# Editing an antibody Fv against a PqqD family protein

The target is a PqqD family protein from Bdellovibrionota.

Target sequence: MKLNANIAFNKVNDDEIKVLKLDDDNNVYTLEKYVAHVFEMVSNGDEVPAIKKKISEQLKSKSEKEIDAFLSSTMDEFQKLGFFE

Starting Fv, with each chain numbered sequentially: VH: QVQLVQSGAEVKETGESLNISCKVSGNSFEYSIDSWVRQMPGNGLEWMGRIKSDDGDTNYRPSFQGHVTISADKSTSTAYLQWRSLKASDTAMYYCARLNREKSGGIYKPISPMIWGQGTMVTVSS VL: EIVMTQSPLTLPVTPGAPASISCRSSQSLLNSNVKSFLDWYLQKPGQSPQLLIYLVSNRASGVPDRFSGSGSGTDFTLKISRVEAEDVGVYYCMQNLETLDFGQGTRLEIK

Here is the predicted structure of the unmutated complex.
């Protein structure tokens, strides 16, 4: 997936990314923890199996079903906000 | 209309403990970030640290780490700044500043610009 | 921590004259293309800080258009096209990319 041209972002630290839509100057979106990690991997072009592997290693107490649900809802929210094409 | 109301001025001696507060009036927001800012007499603004209300996560400027404690009570929408042992150099005006946020799908967005309290003057004599 | 350096630290201005305040950050505040997480605050005598400019150049609600902000990367400027008596106070640049870091302040004085 590819970042939309109107999306700018900056990595604040390992667990925080700020995202700005260029046509929406008053809205700075903050992604924290695992949501930030997913965003970074998607923006780097990583595929879902690789993303799932990385997130599973970080969320060891979560079942595969819970991780699949987290990734699906996170990707859906990114699409709703127009972060990716 | 959201306002931040800080506790009253304090006159203390070195070595004493102190807890000052910052309470929101009006609507409470679950995902706020509360910062404390010091202004020493005749000097500029200096960020001390912040707490995230939803998970209690704190981050301190290194020079304040271990000297102060920042905490919050979600049920009363109140943030606190605490000293275990005051120093004369703690004489300053202290502001709280709150960024109210909403959360959707694990993503946060500010609801409004940062809101500032009226300040709490702390005087520490040796 | 990002160090914010303002100049001048004291700025005496004749009423009606323009004023310019410079702010430099120790690290780039530019995210990947257009906007930087750089705000300007005014603290009037005896008051809490108030927001003037956010994201380099956007005026906060109720701020007159004689105030303008510009800059990118590490160098930022606040300009007042015509200083009025009510503009007296201390001006701070602040980065809010990571934590909050203020400049030392610029005290604007009439005279």
């Amino acid at each position: 997936m590819k970042l939309n041209a109107n999306i700018a972002f900056n990595k604040v630290n390992d667990d925080e990314i700020k995202v700005l839509k260029l046509d929406d100057d008053n809205n700075v979106y903050t992604l924290e923890k695992y949501v930030a990690h997913v965003f970074e991997m998607v923006s780097n072009g990583d595929e879902v199996p690789a993303i799932k592997k990385k997130i599973s290693e970080q969320l060891k107490s979560k079942s595969e079903k819970e991780i699949d649900a987290f990734l699906s809802s996170t990707m859906d929210e990114f699409q709703k906000l127009g972060f990716f094409e | 209309q959201v306002q931040l109301v800080q506790s009253g001025a304090e006159v203390k001696e070195t070595g004493e403990s102190l807890n000052i507060s910052c309470k929101v009036s009006g609507n409470s927001f679950e995902y706020s970030i509360d910062s404390w800012v010091r202004q020493m007499p005749g000097n500029g603004l200096e960020w001390m640290g912040r707490i995230k209300s939803d998970d209690g996560d704190t981050n301190y400027r290194p020079s304040f780490q271990g000297h102060v404690t920042i905490s919050a009570d979600k049920s009363t929408s109140t943030a606190y700044l605490q000293w275990r042992s005051l120093k004369a150099s703690d004489t300053a005006m202290y502001y709280c500043a709150r960024l109210n946020r909403e959360k959707s799908g694990g993503i946060y967005k500010p609801i409004s610009p940062m809101i500032w309290g009226q300040g709490t003057m702390v005087t520490v004599s040796s | 921590e990002i160090v914010m350096t303002q100049s001048p630290l004291t700025l005496p201005v004749t009423p009606g004259a323009p004023a310019s305040i410079s702010c430099r950050s120790s690290q780039s505040l530019l995210n990947s293309n257009v906007k930087s997480f750089l705000d300007w605050y005014l603290q009037k005598p005896g008051q809490s800080p108030q927001l003037l400019i956010y994201l380099v150049s956007n005026r906060a609600s109720g701020v007159p258009d004689r105030f303008s902000g510009s800059g990118s990367g590490t160098d930022f400027t606040l300009k007042i096209s015509r200083v009025e008596a009510e503009d007296v106070g201390v001006y701070y640049c602040m980065q809010n990319l990571e934590t909050l870091d203020f400049g030392q302040g610029t005290r604007l004085e009439i005279k």

All structures and effects on binding described here are computational predictions, not measurements.

## 1. Heavy Ser104→Glu / light Tyr54→Phe

The heavy Ser104→Glu / light Tyr54→Phe mutant is predicted to bind less well than the starting design, which serves as the template. Heavy Ser104, in CDR-H3, hydrogen-bonds to Glu77 on a target helix, and glutamate replaces that bond with a close approach of like charges. In the light framework, phenylalanine still rests against target Asn26 but lacks the hydroxyl to bond with it. Either change could account for the decline, and neither is kept.

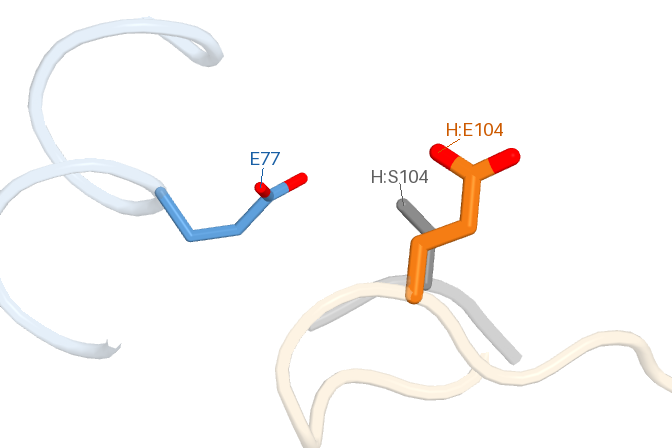
Heavy Ser104→Glu beside target Glu77, with the old side chain in gray, the new one in orange and the target residue in blue. In every panel, a dashed line is a polar contact in that particular model; only those that persist from model to model count as bonds in the text.

## 2. Heavy Ser104→Val

Consider heavy Ser104→Val, which hurts predicted binding. Valine cannot form a side-chain hydrogen bond and only grazes target Glu77. Since this single edit introduces no charge, it suggests that losing the serine's bond is costly even without repulsion. The template keeps serine.

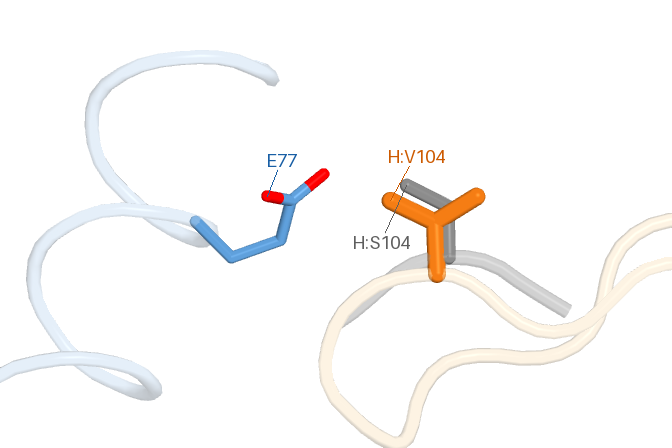
Heavy Ser104→Val, shown with target Glu77.

## 3. Heavy Lys52→His

Heavy Lys52→His makes the Fv bind far worse in the model. The CDR-H2 lysine forms salt bridges with target Glu16 and Glu32. Histidine, shorter and mostly uncharged at neutral pH, retains only a marginal contact with Glu32. Light Tyr54 gains packing against target Asp25, but this apparently cannot replace a positive charge that reaches both carboxylates. The edit is discarded.

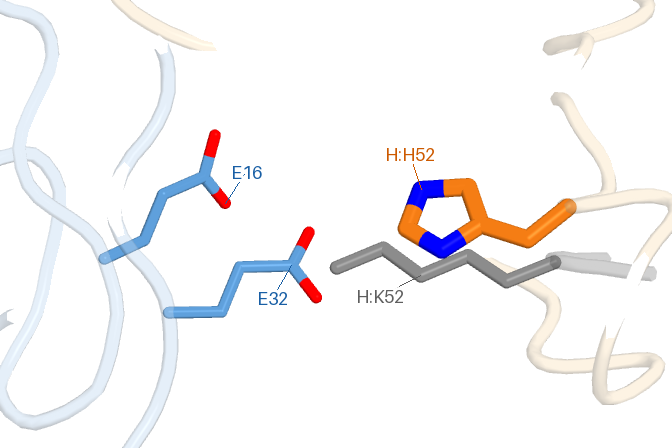
Heavy Lys52→His, shown with target Glu16 and Glu32.

## 4. Heavy Ser104→Thr / heavy Ile107→Thr

Introduced into the template, heavy Ser104→Thr / heavy Ile107→Thr is a large setback for predicted binding. Ile107 of CDR-H3 occupies a mostly hydrophobic patch formed by target Tyr29, Leu31, Glu77, Phe78 and Leu81. The smaller, more polar threonine no longer reaches Glu77 or Phe78, and neighbouring heavy Tyr108 loses its packing against target Thr30.

At heavy position 104, threonine has a hydroxyl yet fails to reproduce the serine's bond to Glu77. Poorer filling of the patch and the missing bond probably both matter, although their shares cannot be separated. Neither edit is retained.

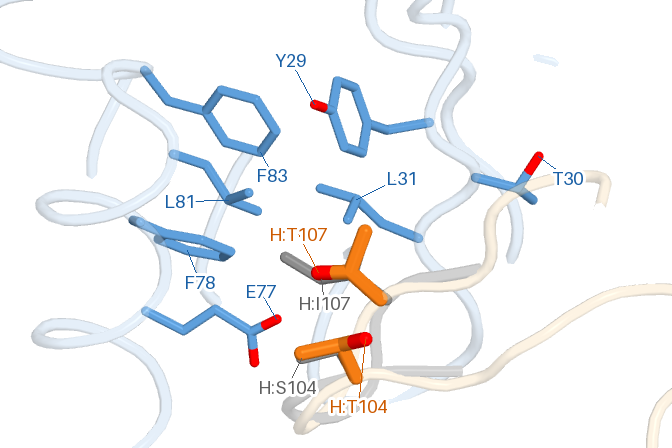
Heavy Ser104→Thr / heavy Ile107→Thr among target Tyr29, Thr30, Leu31, Glu77, Phe78, Leu81 and Phe83.

## 5. Light Asn33→Gly / light Asn96→Gly

For light Asn33→Gly / light Asn96→Gly, the computed effect is inconsequential. Asn33 of CDR-L1 has no stable target contact in this template, and its replacement merely brushes target Ala8. Asn96 of CDR-L3 hydrogen-bonds to target Lys18 through its backbone, and glycine does the same. A main-chain bond can survive removal of the side chain, which plausibly explains the tolerance. The template is unchanged.

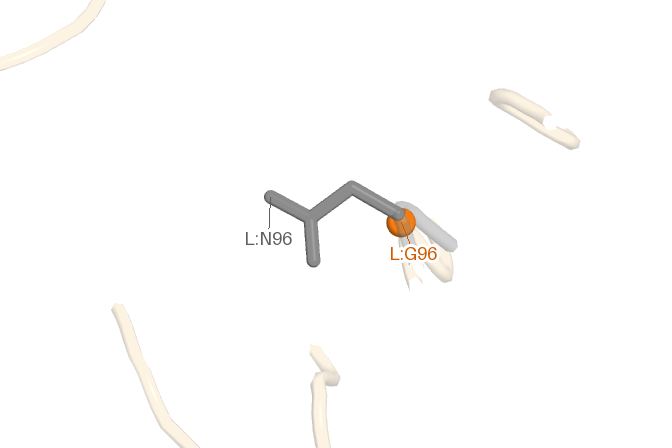
Light Asn96→Gly, with no target residue near enough to be drawn.

## 6. Heavy Gly106→Ala

Turning to heavy Gly106→Ala, the edit weakens predicted binding. This CDR-H3 glycine lies at the edge of contact with target Thr30 and Val35. Alanine's methyl group settles against Val35, while heavy Tyr108 loses its packing against Thr30. A small shift of the loop may be involved, but this exchange of contacts does not clearly explain the result. Alanine is not adopted.

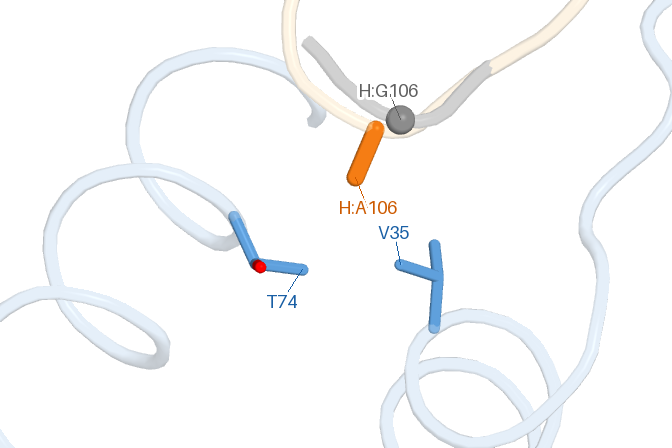
Heavy Gly106→Ala, shown with target Val35 and Thr74.

## 7. Heavy Arg101→Lys

Heavy Arg101→Lys makes predicted binding far worse. The CDR-H3 arginine forms a salt bridge with target Glu32, whereas the mutant cannot be placed reliably on the target, so its contacts are unknown. Lysine preserves the charge, which suggests that arginine's reach or its broad, hydrogen-bonding guanidinium group matters. That inference is tentative without a dependable structure. Arginine stays.

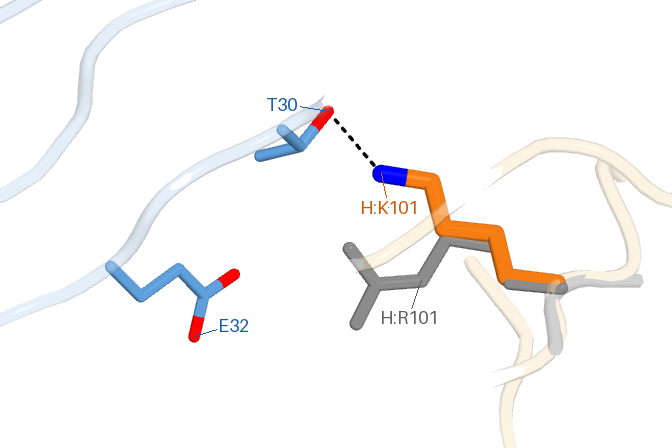
Heavy Arg101→Lys, shown with target Thr30 and Glu32.

## 8. Heavy Tyr108→Leu / heavy Pro110→Ile

Introduced together, heavy Tyr108→Leu / heavy Pro110→Ile is a setback for modelled binding. Both CDR-H3 positions lie along a target strand. Leucine preserves the tyrosine's main-chain bond with target Thr30 and its packing against Thr30 and Glu32. Isoleucine, which unlike proline has a backbone NH, turns a glancing contact with target Val28 into packing and a main-chain bond.

Elsewhere, light Phe37 gains contact with target Leu20, but heavy Ser104 loses its bond to Glu77. That loss, or removal of the aromatic ring, may outweigh the gains. The two edits cannot be judged separately here, and the mutant is set aside.

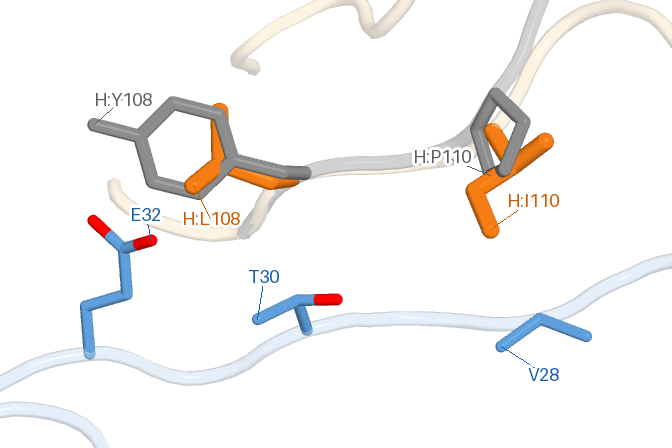
Heavy Tyr108→Leu / heavy Pro110→Ile alongside target Val28, Thr30 and Glu32.

## 9. Light Ser36→Leu

Evaluation of light Ser36→Leu predicts a benefit. The CDR-L1 serine has no persistent contact with the target, while leucine just reaches target Leu20. A nonpolar side chain suits that neighbour, but so faint a contact explains the gain only in part; an effect on loop conformation is also possible. This mutant becomes the template.

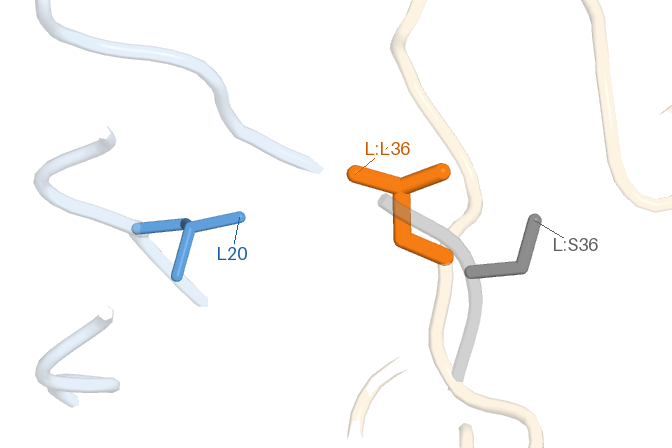
Light Ser36→Leu, shown with target Leu20.

## 10. Heavy Asp54→Tyr

Consider heavy Asp54→Tyr, which leaves predicted binding about the same. The CDR-H2 aspartate does not consistently engage the target. Tyrosine adds a hydrogen bond to target Glu32, but heavy Lys52 loses its packing against that residue. Because heavy Lys52 and Arg101 already engage Glu32, a further partner may simply trade one interaction for another. The edit is not carried forward.

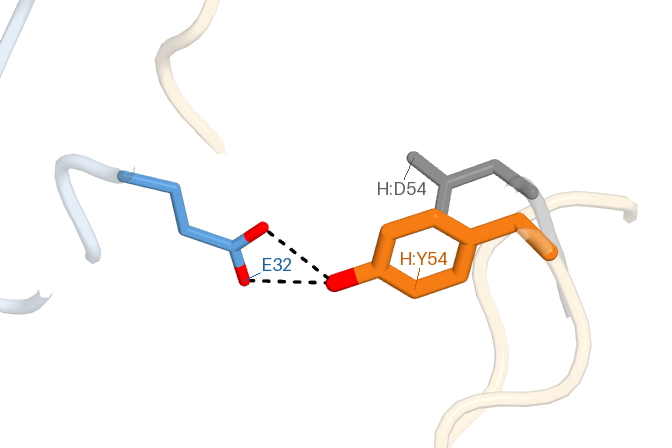
Heavy Asp54→Tyr, shown with target Glu32.

## 11. Heavy Pro110→Asn

Heavy Pro110→Asn makes the Fv bind better in the model. Where proline only skims target Val28, asparagine lies against it and forms a main-chain hydrogen bond, extending the pairing that heavy Tyr108 makes with target Thr30. The gain comes despite the loss of heavy Lys52's packing against target Glu32 and of the salt bridge between heavy Asp55 and target Lys33.

Freeing the backbone NH is the likely cause. Isoleucine makes the same bond in mutant 8, where the accompanying Tyr108 edit or isoleucine's own branched side chain may mask the benefit. Asn110 joins light Leu36 in the template.

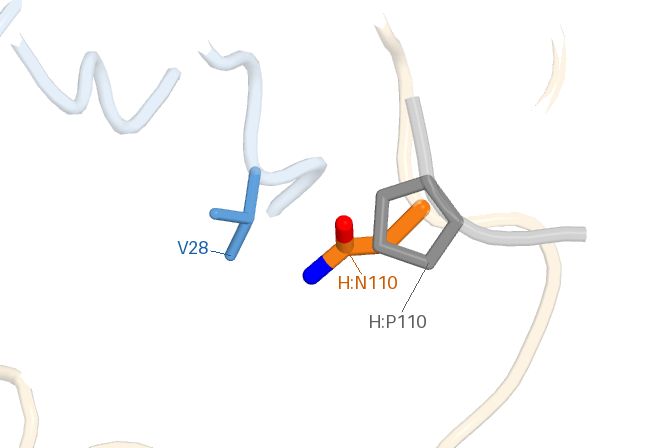
Heavy Pro110→Asn, shown with target Val28.

## 12. Heavy Gly105→Met

Introduced into this template, heavy Gly105→Met is a neutral change for predicted binding. The CDR-H3 glycine hardly meets target Glu77, whereas methionine lies across Ser73 and Glu77, and heavy Ile107 gains contact with target Val35. Covering polar helix residues with a flexible, nonpolar side chain may yield too little to repay the cost of ordering it. Glycine is retained.

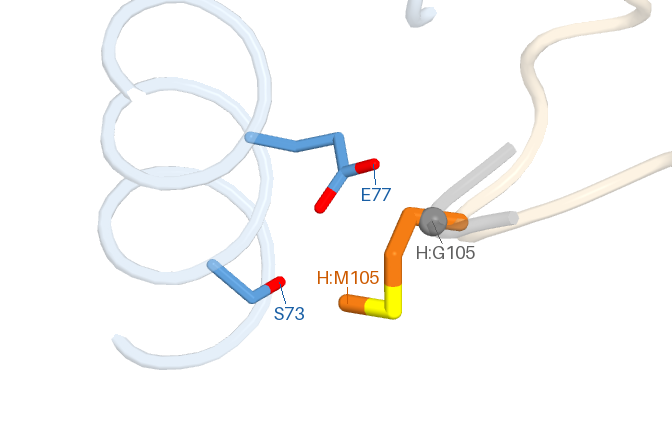
Heavy Gly105→Met, shown with target Ser73 and Glu77.

## 13. Heavy Gly106→Lys / light Val34→Gly

For heavy Gly106→Lys / light Val34→Gly, the computed effect is beneficial. Heavy Gly106 makes only a faint contact with target Val35. Lysine extends along Val35, Phe70 and Glu77, hydrogen-bonds to Ser73, and engages Glu77 through both a backbone hydrogen bond and a salt bridge. Its hydrocarbon stem and charged tip appear to suit this mixed surface in a way that the short alanine of mutant 6 cannot.

In CDR-L1, glycine gives up the valine's marginal contact with target Asn10, and other light-chain contacts shift. Light Asn33 bonds to the backbone of target Ile7, light Lys35 meets Leu22, and light Leu55 moves from Val28 to Asn26. Heavy Ile107 loses contact with target Glu77, as does light Leu36 with Leu20. The lysine offers the more direct explanation, but neither edit is tested alone. Both enter the template.

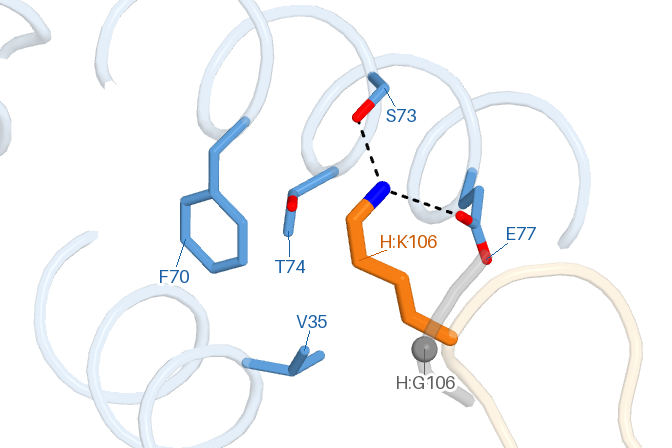
Heavy Gly106→Lys among target Val35, Phe70, Ser73, Thr74 and Glu77.

## 14. Light Asn96→Ile

Turning to light Asn96→Ile, the edit hurts predicted binding. The backbone hydrogen bond to target Lys18 disappears, leaving only slight contact. Glycine preserves this bond in mutant 5, so the difficulty probably lies in the β-branched isoleucine displacing the CDR-L3 backbone, rather than in the absence of the asparagine amide. The template keeps asparagine.

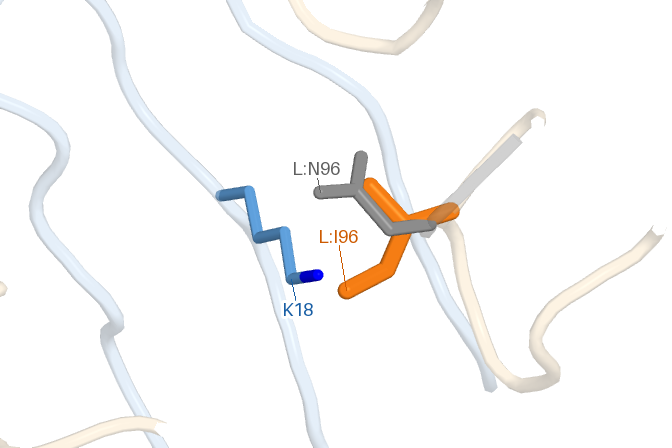
Light Asn96→Ile, shown with target Lys18.

## 15. Heavy Tyr108→Thr

Heavy Tyr108→Thr makes modelled binding far worse. The main-chain bond with target Thr30 persists, but the short threonine no longer covers Glu32. Light Tyr54 also replaces light Leu55 against target Asn26. Backbone pairing therefore seems insufficient here without a large side chain. Leucine, which retains the Glu32 contact, accompanies a smaller decline in mutant 8, although that mutant has a second edit and a different template. Tyrosine stays.

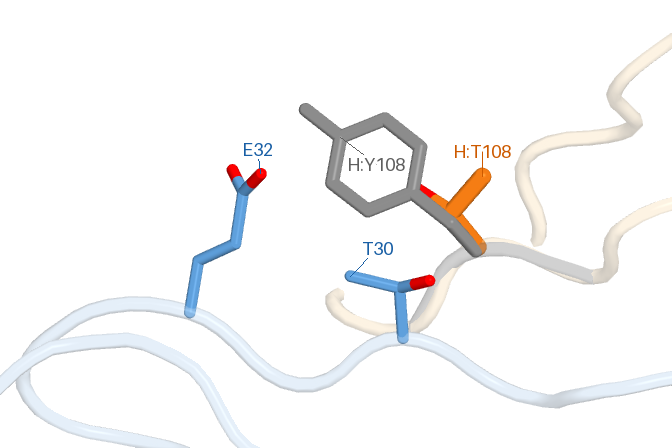
Heavy Tyr108→Thr, shown with target Thr30 and Glu32.

## The resulting design

The best design is mutant 13, which carries heavy Gly106→Lys / heavy Pro110→Asn / light Val34→Gly / light Ser36→Leu. It is predicted to bind far better than the starting Fv, and its interface is modelled with confidence.

Final sequence: VH: QVQLVQSGAEVKETGESLNISCKVSGNSFEYSIDSWVRQMPGNGLEWMGRIKSDDGDTNYRPSFQGHVTISADKSTSTAYLQWRSLKASDTAMYYCARLNREKSGKIYKNISPMIWGQGTMVTVSS VL: EIVMTQSPLTLPVTPGAPASISCRSSQSLLNSNGKLFLDWYLQKPGQSPQLLIYLVSNRASGVPDRFSGSGSGTDFTLKISRVEAEDVGVYYCMQNLETLDFGQGTRLEIK

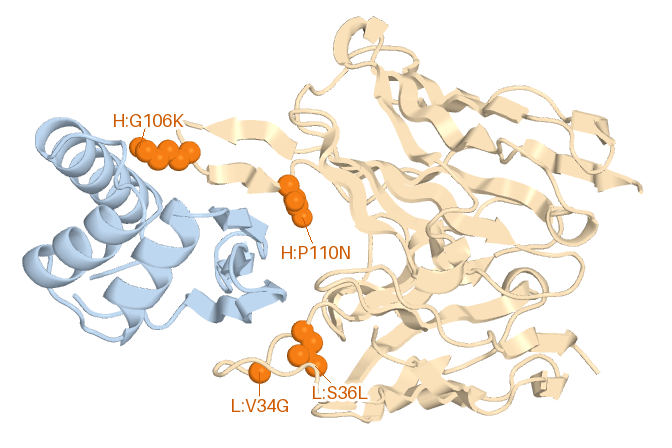
The whole final complex, with the target in pale blue, the binder in pale orange and side chains that differ from the start as orange spheres.

## What the target wants from a binder

The predictions favor long, positively charged side chains facing the target's glutamates: heavy Lys52 at Glu16 and Glu32, and heavy Arg101 at Glu32. Heavy Lys106 at Glu77 fits this pattern, although its support comes from a double mutant.

They also favor a CDR-H3 that pairs with the target strand at Val28 and Thr30. This calls for a free backbone NH at heavy position 110, as asparagine provides, and a large side chain at 108, where tyrosine fares best. Beside them, hydrophobic heavy Ile107 fills the patch of target Tyr29, Leu31, Phe78 and Leu81. On the light chain, the preferred design has leucine at 36, glycine at 34 (untested alone), and a residue at 96 that preserves the backbone bond to target Lys18.

The predictions argue against shortening the basic residues at heavy 52 and 101, placing small polar residues at heavy 107 or 108, and using alanine at heavy 106 or isoleucine at light 96. Heavy Ser104 is best left alone, since every mutant that replaces it fares worse, although its bond to Glu77 is not evident in the final model. Added contact is not enough in itself: tyrosine at heavy 54 and methionine at heavy 105 both reach the target without improving predicted binding.